Swapping side chains on a nanobody against an archaeal PqqD family protein

The target is a PqqD family protein from Archaea, or possibly one domain of it: MELEKLYKKGNVARAEDGSLLLVNDDKVAYSVNEVVIMIWDVCNGISFKELVNVIASSSGEDTAQLKPALEGLINEMVEAKLIEIR

The starting nanobody, numbered sequentially along its chain: QVQLQESGGGLVQAGGSLRLSCAASGIAIIGNIVAWYRQTPGKQRERIAIIFIDGTINYVDSVKGRFTISRDDAKNTMYLQMNSLIPEDTAVYYCNLQKPLTSITAIFWGRGTQVTVSS

The two are predicted to dock like this:
């Protein structure tokens, strides 16, 4: 559980209108903001607990409120094949 | 796998009409955003018509009153009725499906269909 690691998948791209995309290995594009890209980019073999701590440190937000929001985002990104859990 | 397949494009005389269809497979269009875009060579792809999740419809000014976007959720198909066509409407037309999740939005494109309006 706490030993599971998060690995980012896919690549960053920009749409023609300048909006940010993450494109998974199946070539499905997802519209994202810069915060989502930053969170995705730090997933280089860290646990979810480590992710929460990194984001809490940089944002100053309370970990109790931050944790469910990050869990929701990570679950969406795993379903989108933009994050892999190992 | 998600596929969007356009049909109904072709050559038409100015003043004529065409109806484009876009059949979706691997994803339902119900509950999602549907749109039509077009692109001429050397220009950015332009959104010309959209149906938002709440049913609100928007058109760019150049097609208002002439084009009508619609959807048939039971057939999993979106449409673009194009009337009073002018040569400036010549473009590749793409259907577009956007599935909003909580934090990210999945974006799907059709392969495009050529519409050519002759004078």

Every structure and binding change here comes from a computer prediction, and none has been measured.

Q: In the computational model, does I104->N + F108->L tighten or loosen the complex with the target?

A: The modelled complex is much looser. In the starting design, the nanobody's CDR3 loop rests I104 against the target's Y30, V32 and E76, and F108 against its V28. After the swaps, the model cannot place the nanobody reliably. A polar asparagine probably suits that largely greasy patch poorly, but this step cannot divide the blame. The starting design remains the template, the best design so far and the one each step builds on.

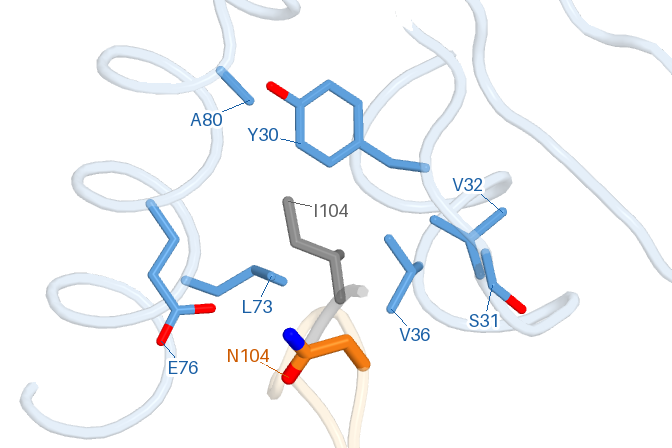
I104->N near the target's Y30, V32 and E76, with the old side chain in gray, the new one in orange and target residues in blue. Here and below, any dashes link polar atoms that lie close in one sampled model; the text follows the consensus of the predictions, so the two can differ.

Q: How is L101->N + S103->K predicted to change binding?

A: It erodes binding. Both CDR3 residues originally meet the target's E76, L101 by leaning on it and S103 through a backbone hydrogen bond. A lysine near a glutamate might seem to promise a salt bridge, but no dependable bound arrangement emerges. Either swap could be responsible, and neither is kept.

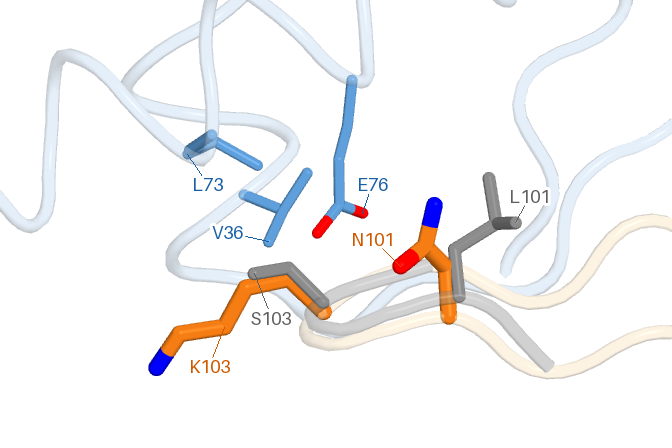
L101->N + S103->K, with the target's V36, L73 and E76.

Q: True or false: I104->M strengthens predicted binding.

A: True, predicted binding improves. Methionine keeps the isoleucine's contacts with the target's Y30, V32 and E76, and reaches on to M77 and L82. The nanobody's L101 also picks up the target's Y30. A longer, unbranched, flexible side chain seems to settle deeper into the hydrophobic pocket between the target's strand and helix. M104 joins the template.

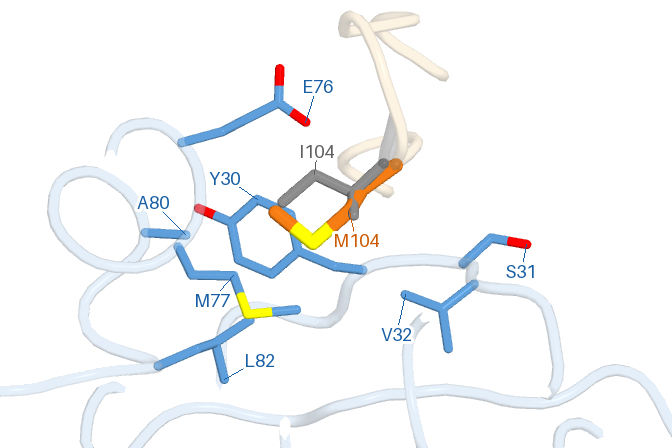
I104->M among the target's Y30, V32, E76, M77 and L82.

Q: Good or bad for modelled binding: I107->F?

A: Very bad in the model. I107 in CDR3 makes a backbone-to-backbone hydrogen bond with A29 on the target's strand, and its side chain lies against S31. Phenylalanine does both as well, so the contacts do not explain the drop. A broad, rigid ring may simply be an awkward fit here.

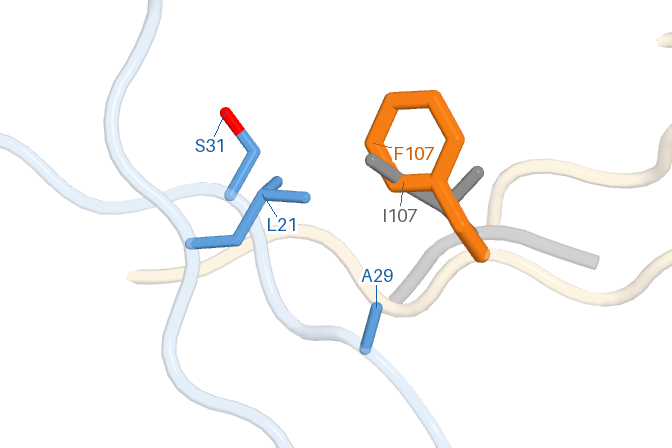
I107->F beside the target's L21, A29 and S31.

Q: Does A106->I compromise predicted binding relative to the template?

A: Yes, the predicted loss is severe. The small A106 in CDR3 sits against the target's Y30. Isoleucine still touches Y30 and adds V28, but an extra contact need not be a comfortable one. The likely trouble is bulk at a spot where the loop has to lie close to the target's strand.

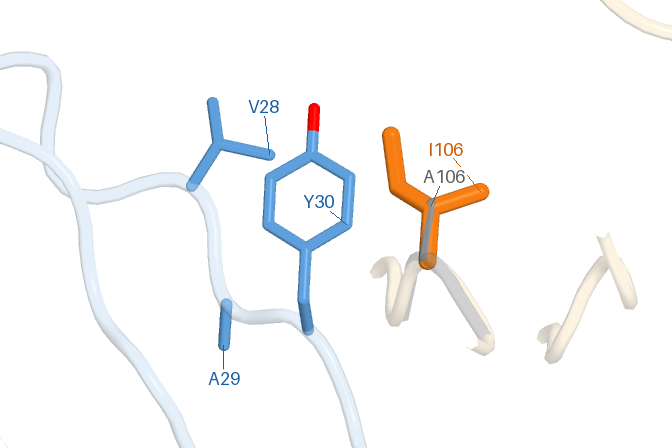
A106->I with the target's V28, A29 and Y30.

Q: Does F108->Y tighten or loosen the modelled complex?

A: Neither; the modelled complex is about as tight as before. Tyrosine covers the target's V28 just as phenylalanine does, and its hydroxyl finds no new partner. The shared aromatic ring appears to do the work. The template keeps F108.

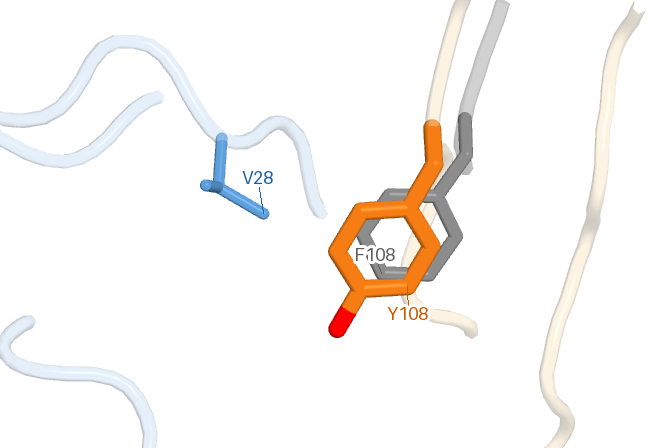
F108->Y next to the target's V28.

Q: What is T105->A expected to do to binding?

A: It erodes predicted binding. T105 in CDR3 pairs its backbone with that of the target's S31. Alanine preserves that hydrogen bond, and the nanobody's M104 even gains a contact with the target's V36, so no lost contact accounts for the result. Threonine's branched side chain favors an extended backbone, which may help hold this stretch in shape for pairing.

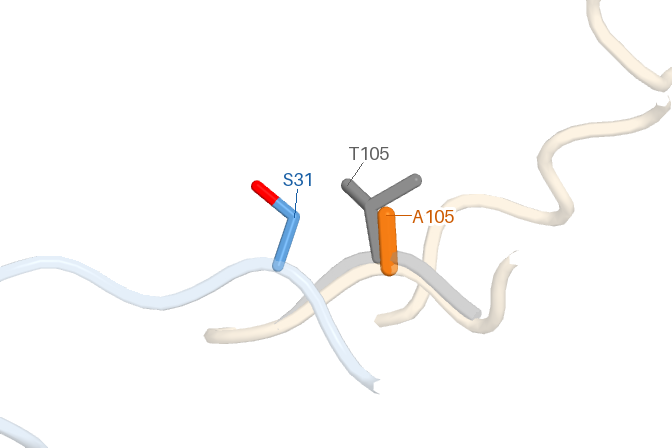
T105->A opposite the target's S31.

Q: True or false: I107->V strengthens binding in the model.

A: False; modelled binding gets weaker. Valine keeps the backbone bond to the target's A29 but, one carbon shorter, no longer reaches S31. A hydrogen bond from the nanobody's framework residue Q44 to the backbone of the target's E16 does not make up the difference. With phenylalanine also faring poorly, isoleucine looks well sized for this position.

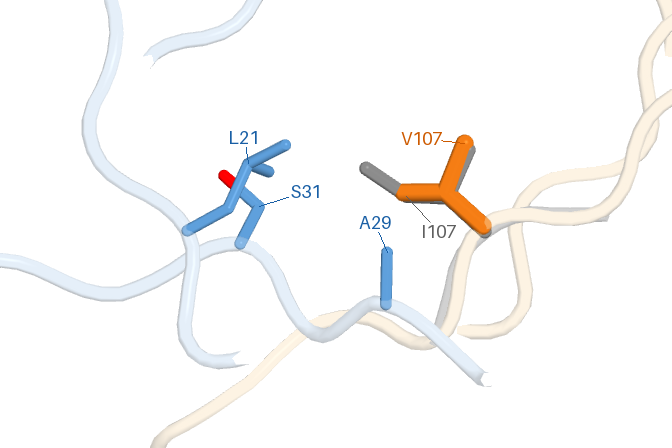
I107->V beside the target's L21, A29 and S31.

Q: Good or bad for predicted binding: T105->S?

A: Bad, by the prediction. Serine retains both the hydroxyl and the backbone bond to the target's S31, giving up only threonine's methyl group. Again the contacts offer no explanation. Since alanine and serine both fall short, a hydroxyl alone is apparently not enough, and the branched shape may be what counts.

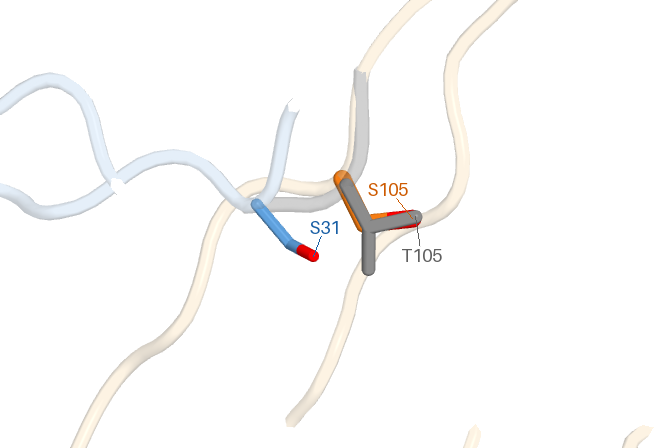
T105->S opposite the target's S31.

Q: Does M104->F compromise modelled binding relative to the template?

A: Yes, modelled binding suffers badly. Phenylalanine holds on to the target's Y30, V32, E76 and M77, loses L82, and meets L73 and A80 instead. The nanobody's S103 also gains a hydrogen bond to the target's E76. That sounds like a fair trade, so the contacts alone do not account for the fall. Perhaps the pocket admits a chain that can bend more readily than a stiff ring.

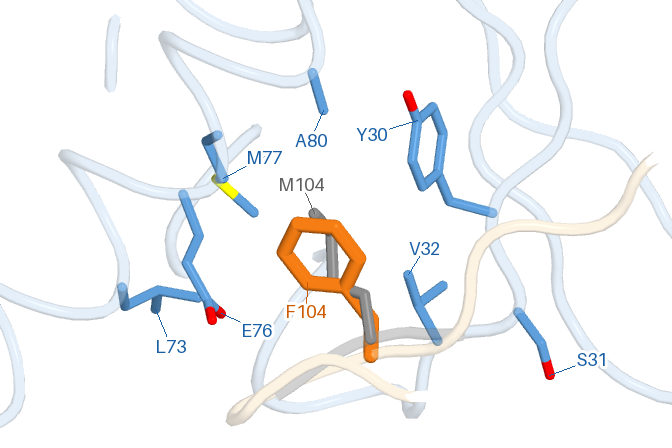
M104->F among the target's Y30, V32, L73, E76, M77 and A80.

Q: In the model, does T105->W + F108->V tighten or loosen the complex?

A: It greatly loosens the modelled complex. The template pairs T105 with the target's S31 and lays F108 on its V28, whereas this variant has no trustworthy placement. Tryptophan may crowd the paired backbones, and valine may be too short to stand in for a ring, but their effects cannot be separated here.

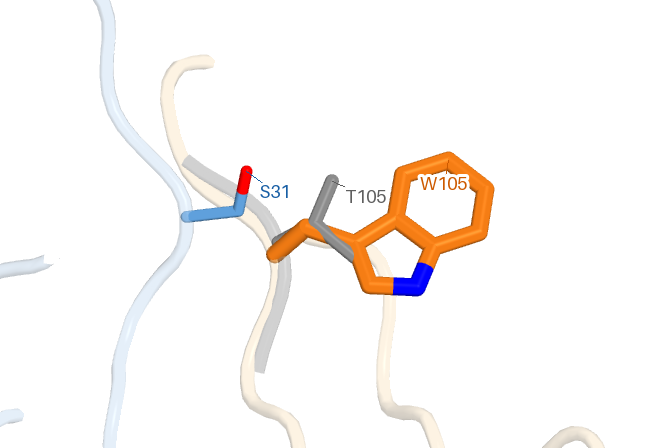
The T105->W swap, with the target's S31.

Q: How does A106->Y change predicted binding?

A: It sharply erodes predicted binding. Alanine's lone methyl group fits against the target's Y30, and with tyrosine in its place the model no longer settles on a convincing complex. Stacking one tyrosine on another takes room, and this result, like the one for isoleucine, suggests there is little to spare.

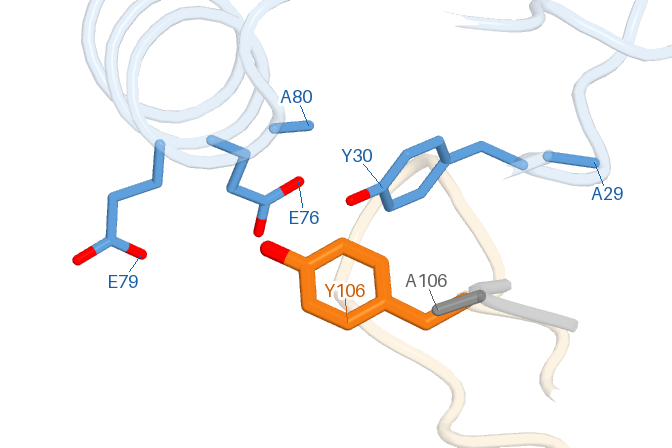
A106->Y near the target's A29, Y30, E76 and A80.

Q: True or false: F108->L strengthens modelled binding.

A: False; modelled binding gets weaker. Leucine still touches the target's V28, but the nanobody's framework lets go of the target's E16, losing both the Q44 contact and the R45 backbone hydrogen bond. A ring at 108, whether phenylalanine or tyrosine, may help set the angle at which the nanobody sits. This swap was also part of the first step, so I104->N may not have caused that whole loss.

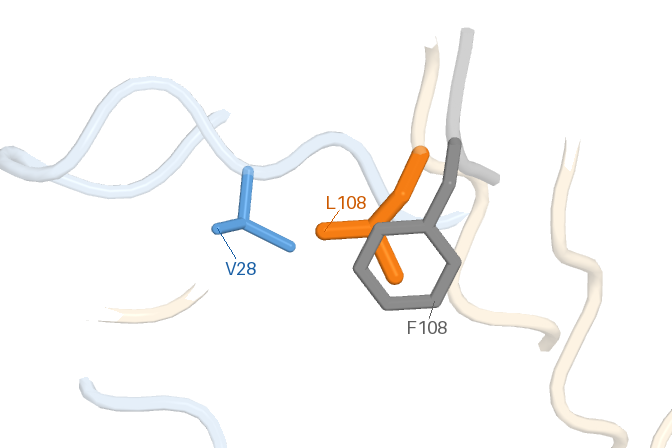
F108->L next to the target's V28.

Q: Good or bad for binding in the model: T105->D?

A: Very bad for predicted binding. The backbone bond to the target's S31 survives, but the nanobody shifts its position on the target. Aspartate is a poor strand former and brings a negative charge to an already acidic protein. Either could explain why it does worse than the other small unbranched replacements, alanine and serine.

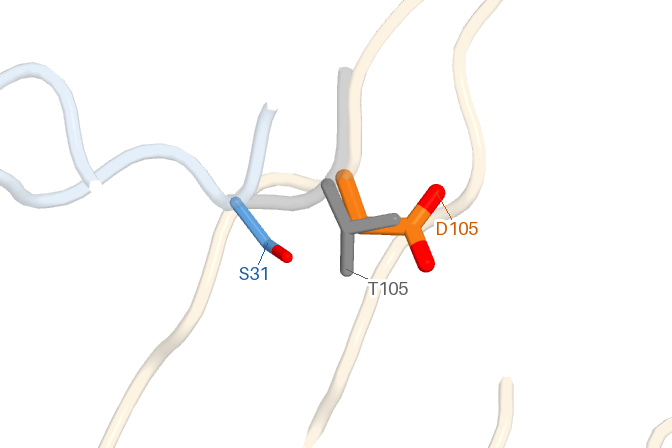
T105->D opposite the target's S31.

Q: Does A106->L compromise predicted binding relative to the template?

A: Yes, the predicted damage is heavy. Where alanine nestles against the target's Y30, leucine leaves the model unsure how the proteins fit together. Isoleucine, tyrosine and leucine differ in shape and all do far worse than alanine, which points to size as the common problem.

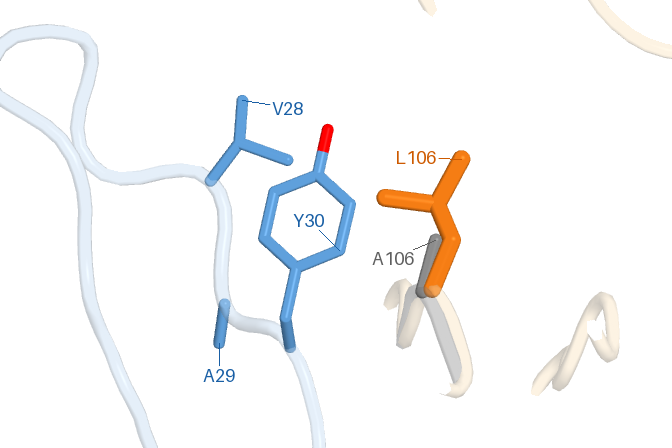
A106->L with the target's V28, A29 and Y30.

Q: Does T102->V tighten or loosen the predicted complex?

A: Neither; the predicted complex holds about equally well. T102 in CDR3 hydrogen bonds to the target's E76 through both its backbone and its side chain. Valine has nearly the same shape without the hydroxyl, and keeps only the backbone bond. The side-chain bond therefore seems to add little, perhaps because water can replace it. T102 stays in the template.

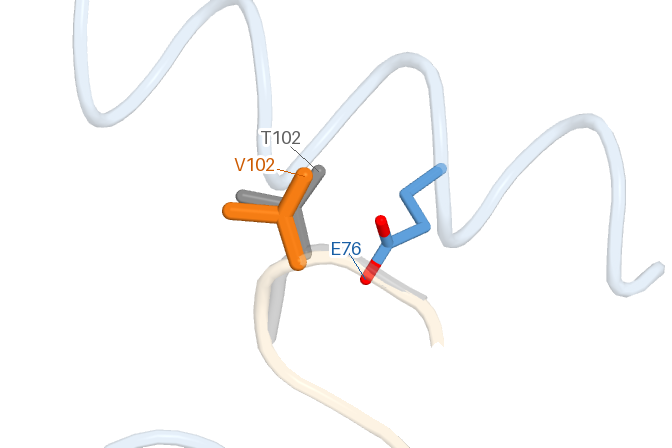
T102->V beside the target's E76.

Q: What does the model expect S103->N to do to binding?

A: It boosts predicted binding. Serine offers only a backbone hydrogen bond to the target's E76. Asparagine keeps it, adds a bond from its side chain to E76, and extends far enough to touch L73 on the same helix. Either the added bond or the fuller coverage of the helix could be helping. N103 is carried into the template.

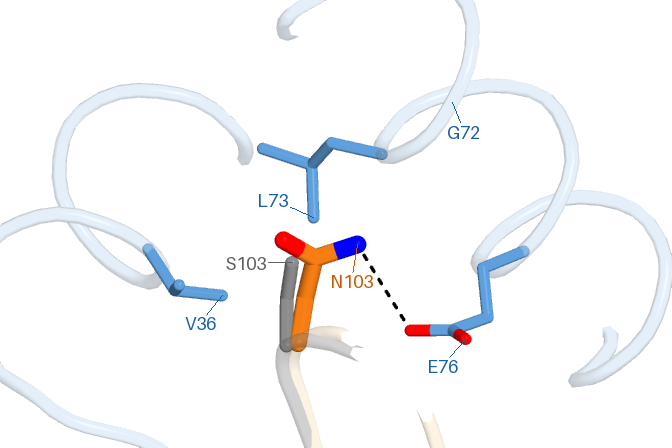
S103->N with the target's V36, G72, L73 and E76.

Q: True or false: V34->I + N103->F strengthens predicted binding.

A: True, predicted binding improves. Phenylalanine gives up asparagine's side-chain bond to the target's E76, keeps the backbone bond, and lies across G72, L73 and E76. Glycine has no side chain, so G72 plausibly leaves a flat spot for a ring. The nanobody's M104 also gains a contact with the target's V36 and a backbone bond to E76.

The nanobody's position 34, in CDR1, has no consistent contact with the target as either valine or isoleucine. The contacts point toward F103, but I34 could help indirectly, and neither swap is tried alone. Both enter the template.

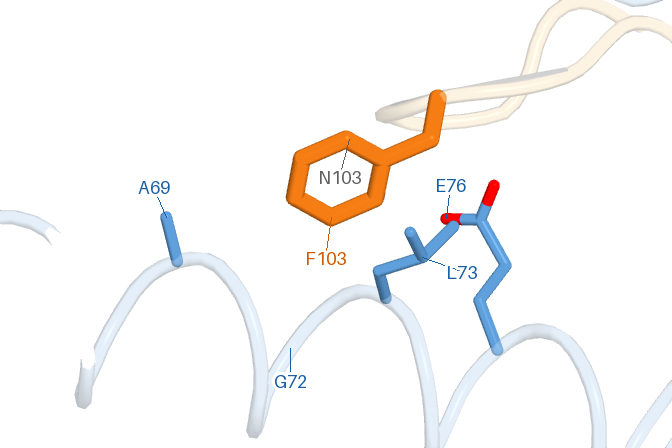
The N103->F swap, with the target's A69, G72, L73 and E76.

Q: Good or bad for modelled binding: L101->I?

A: Neither good nor bad in the model. Isoleucine rests against the target's Y30 and E76 just as leucine does. The two are equally large and similarly greasy, and this site seems indifferent to where the chain branches. The template keeps L101.

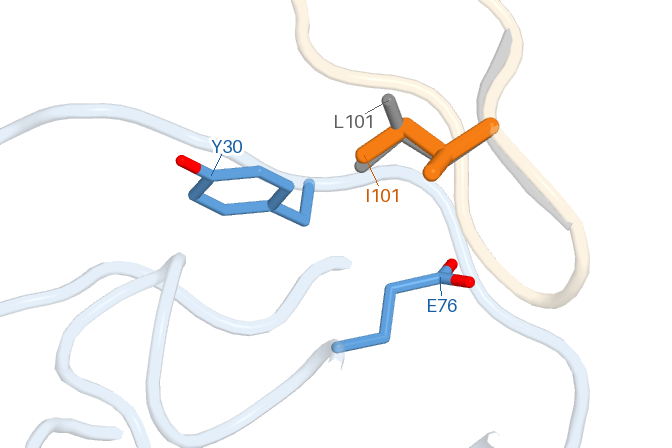
L101->I beside the target's Y30 and E76.

The best design overall carries V34->I + S103->F + I104->M. It is predicted to bind far better than the starting nanobody, and the model is confident about its interface.

Its sequence is: QVQLQESGGGLVQAGGSLRLSCAASGIAIIGNIIAWYRQTPGKQRERIAIIFIDGTINYVDSVKGRFTISRDDAKNTMYLQMNSLIPEDTAVYYCNLQKPLTFMTAIFWGRGTQVTVSS

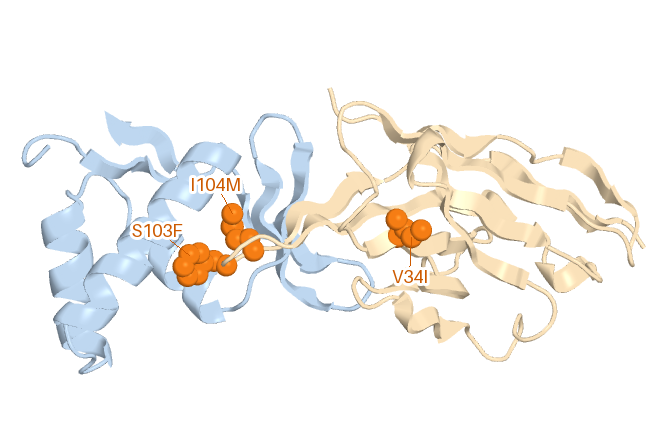
The whole final complex, with the target in pale blue, the nanobody in pale orange and the side chains that differ from the start as orange spheres.

So what does this target want from a binder? The predictions favor a CDR3 that runs along the target's V28 to S31 strand while gripping the helix around E76. Backbone hydrogen bonds frame that grip, from binder positions 105 and 107 to the target's S31 and A29, and from 102, 103 and 104 to its E76. Framework residues Q44 and R45 add a separate hold on the target's E16.

On the helix side, the predictions favor a flexible hydrophobic side chain at binder position 104, where methionine beats both isoleucine and phenylalanine. At 103 they favor a side chain that reaches the target's L73: asparagine helps, and phenylalanine, paired with I34, does better still. Position 101 accepts leucine or isoleucine, and 102 accepts threonine or valine.

Along the strand, the predictions favor threonine at 105, a tiny alanine at 106, isoleucine at 107 and an aromatic ring at 108. The things to avoid are bulk at 106, a ring at 104 or 107, aspartate at 105, and trimming the side chains at 105, 107 or 108. Several variants gain contacts and still lose predicted binding, so how well a side chain fits appears to matter more than how much it touches.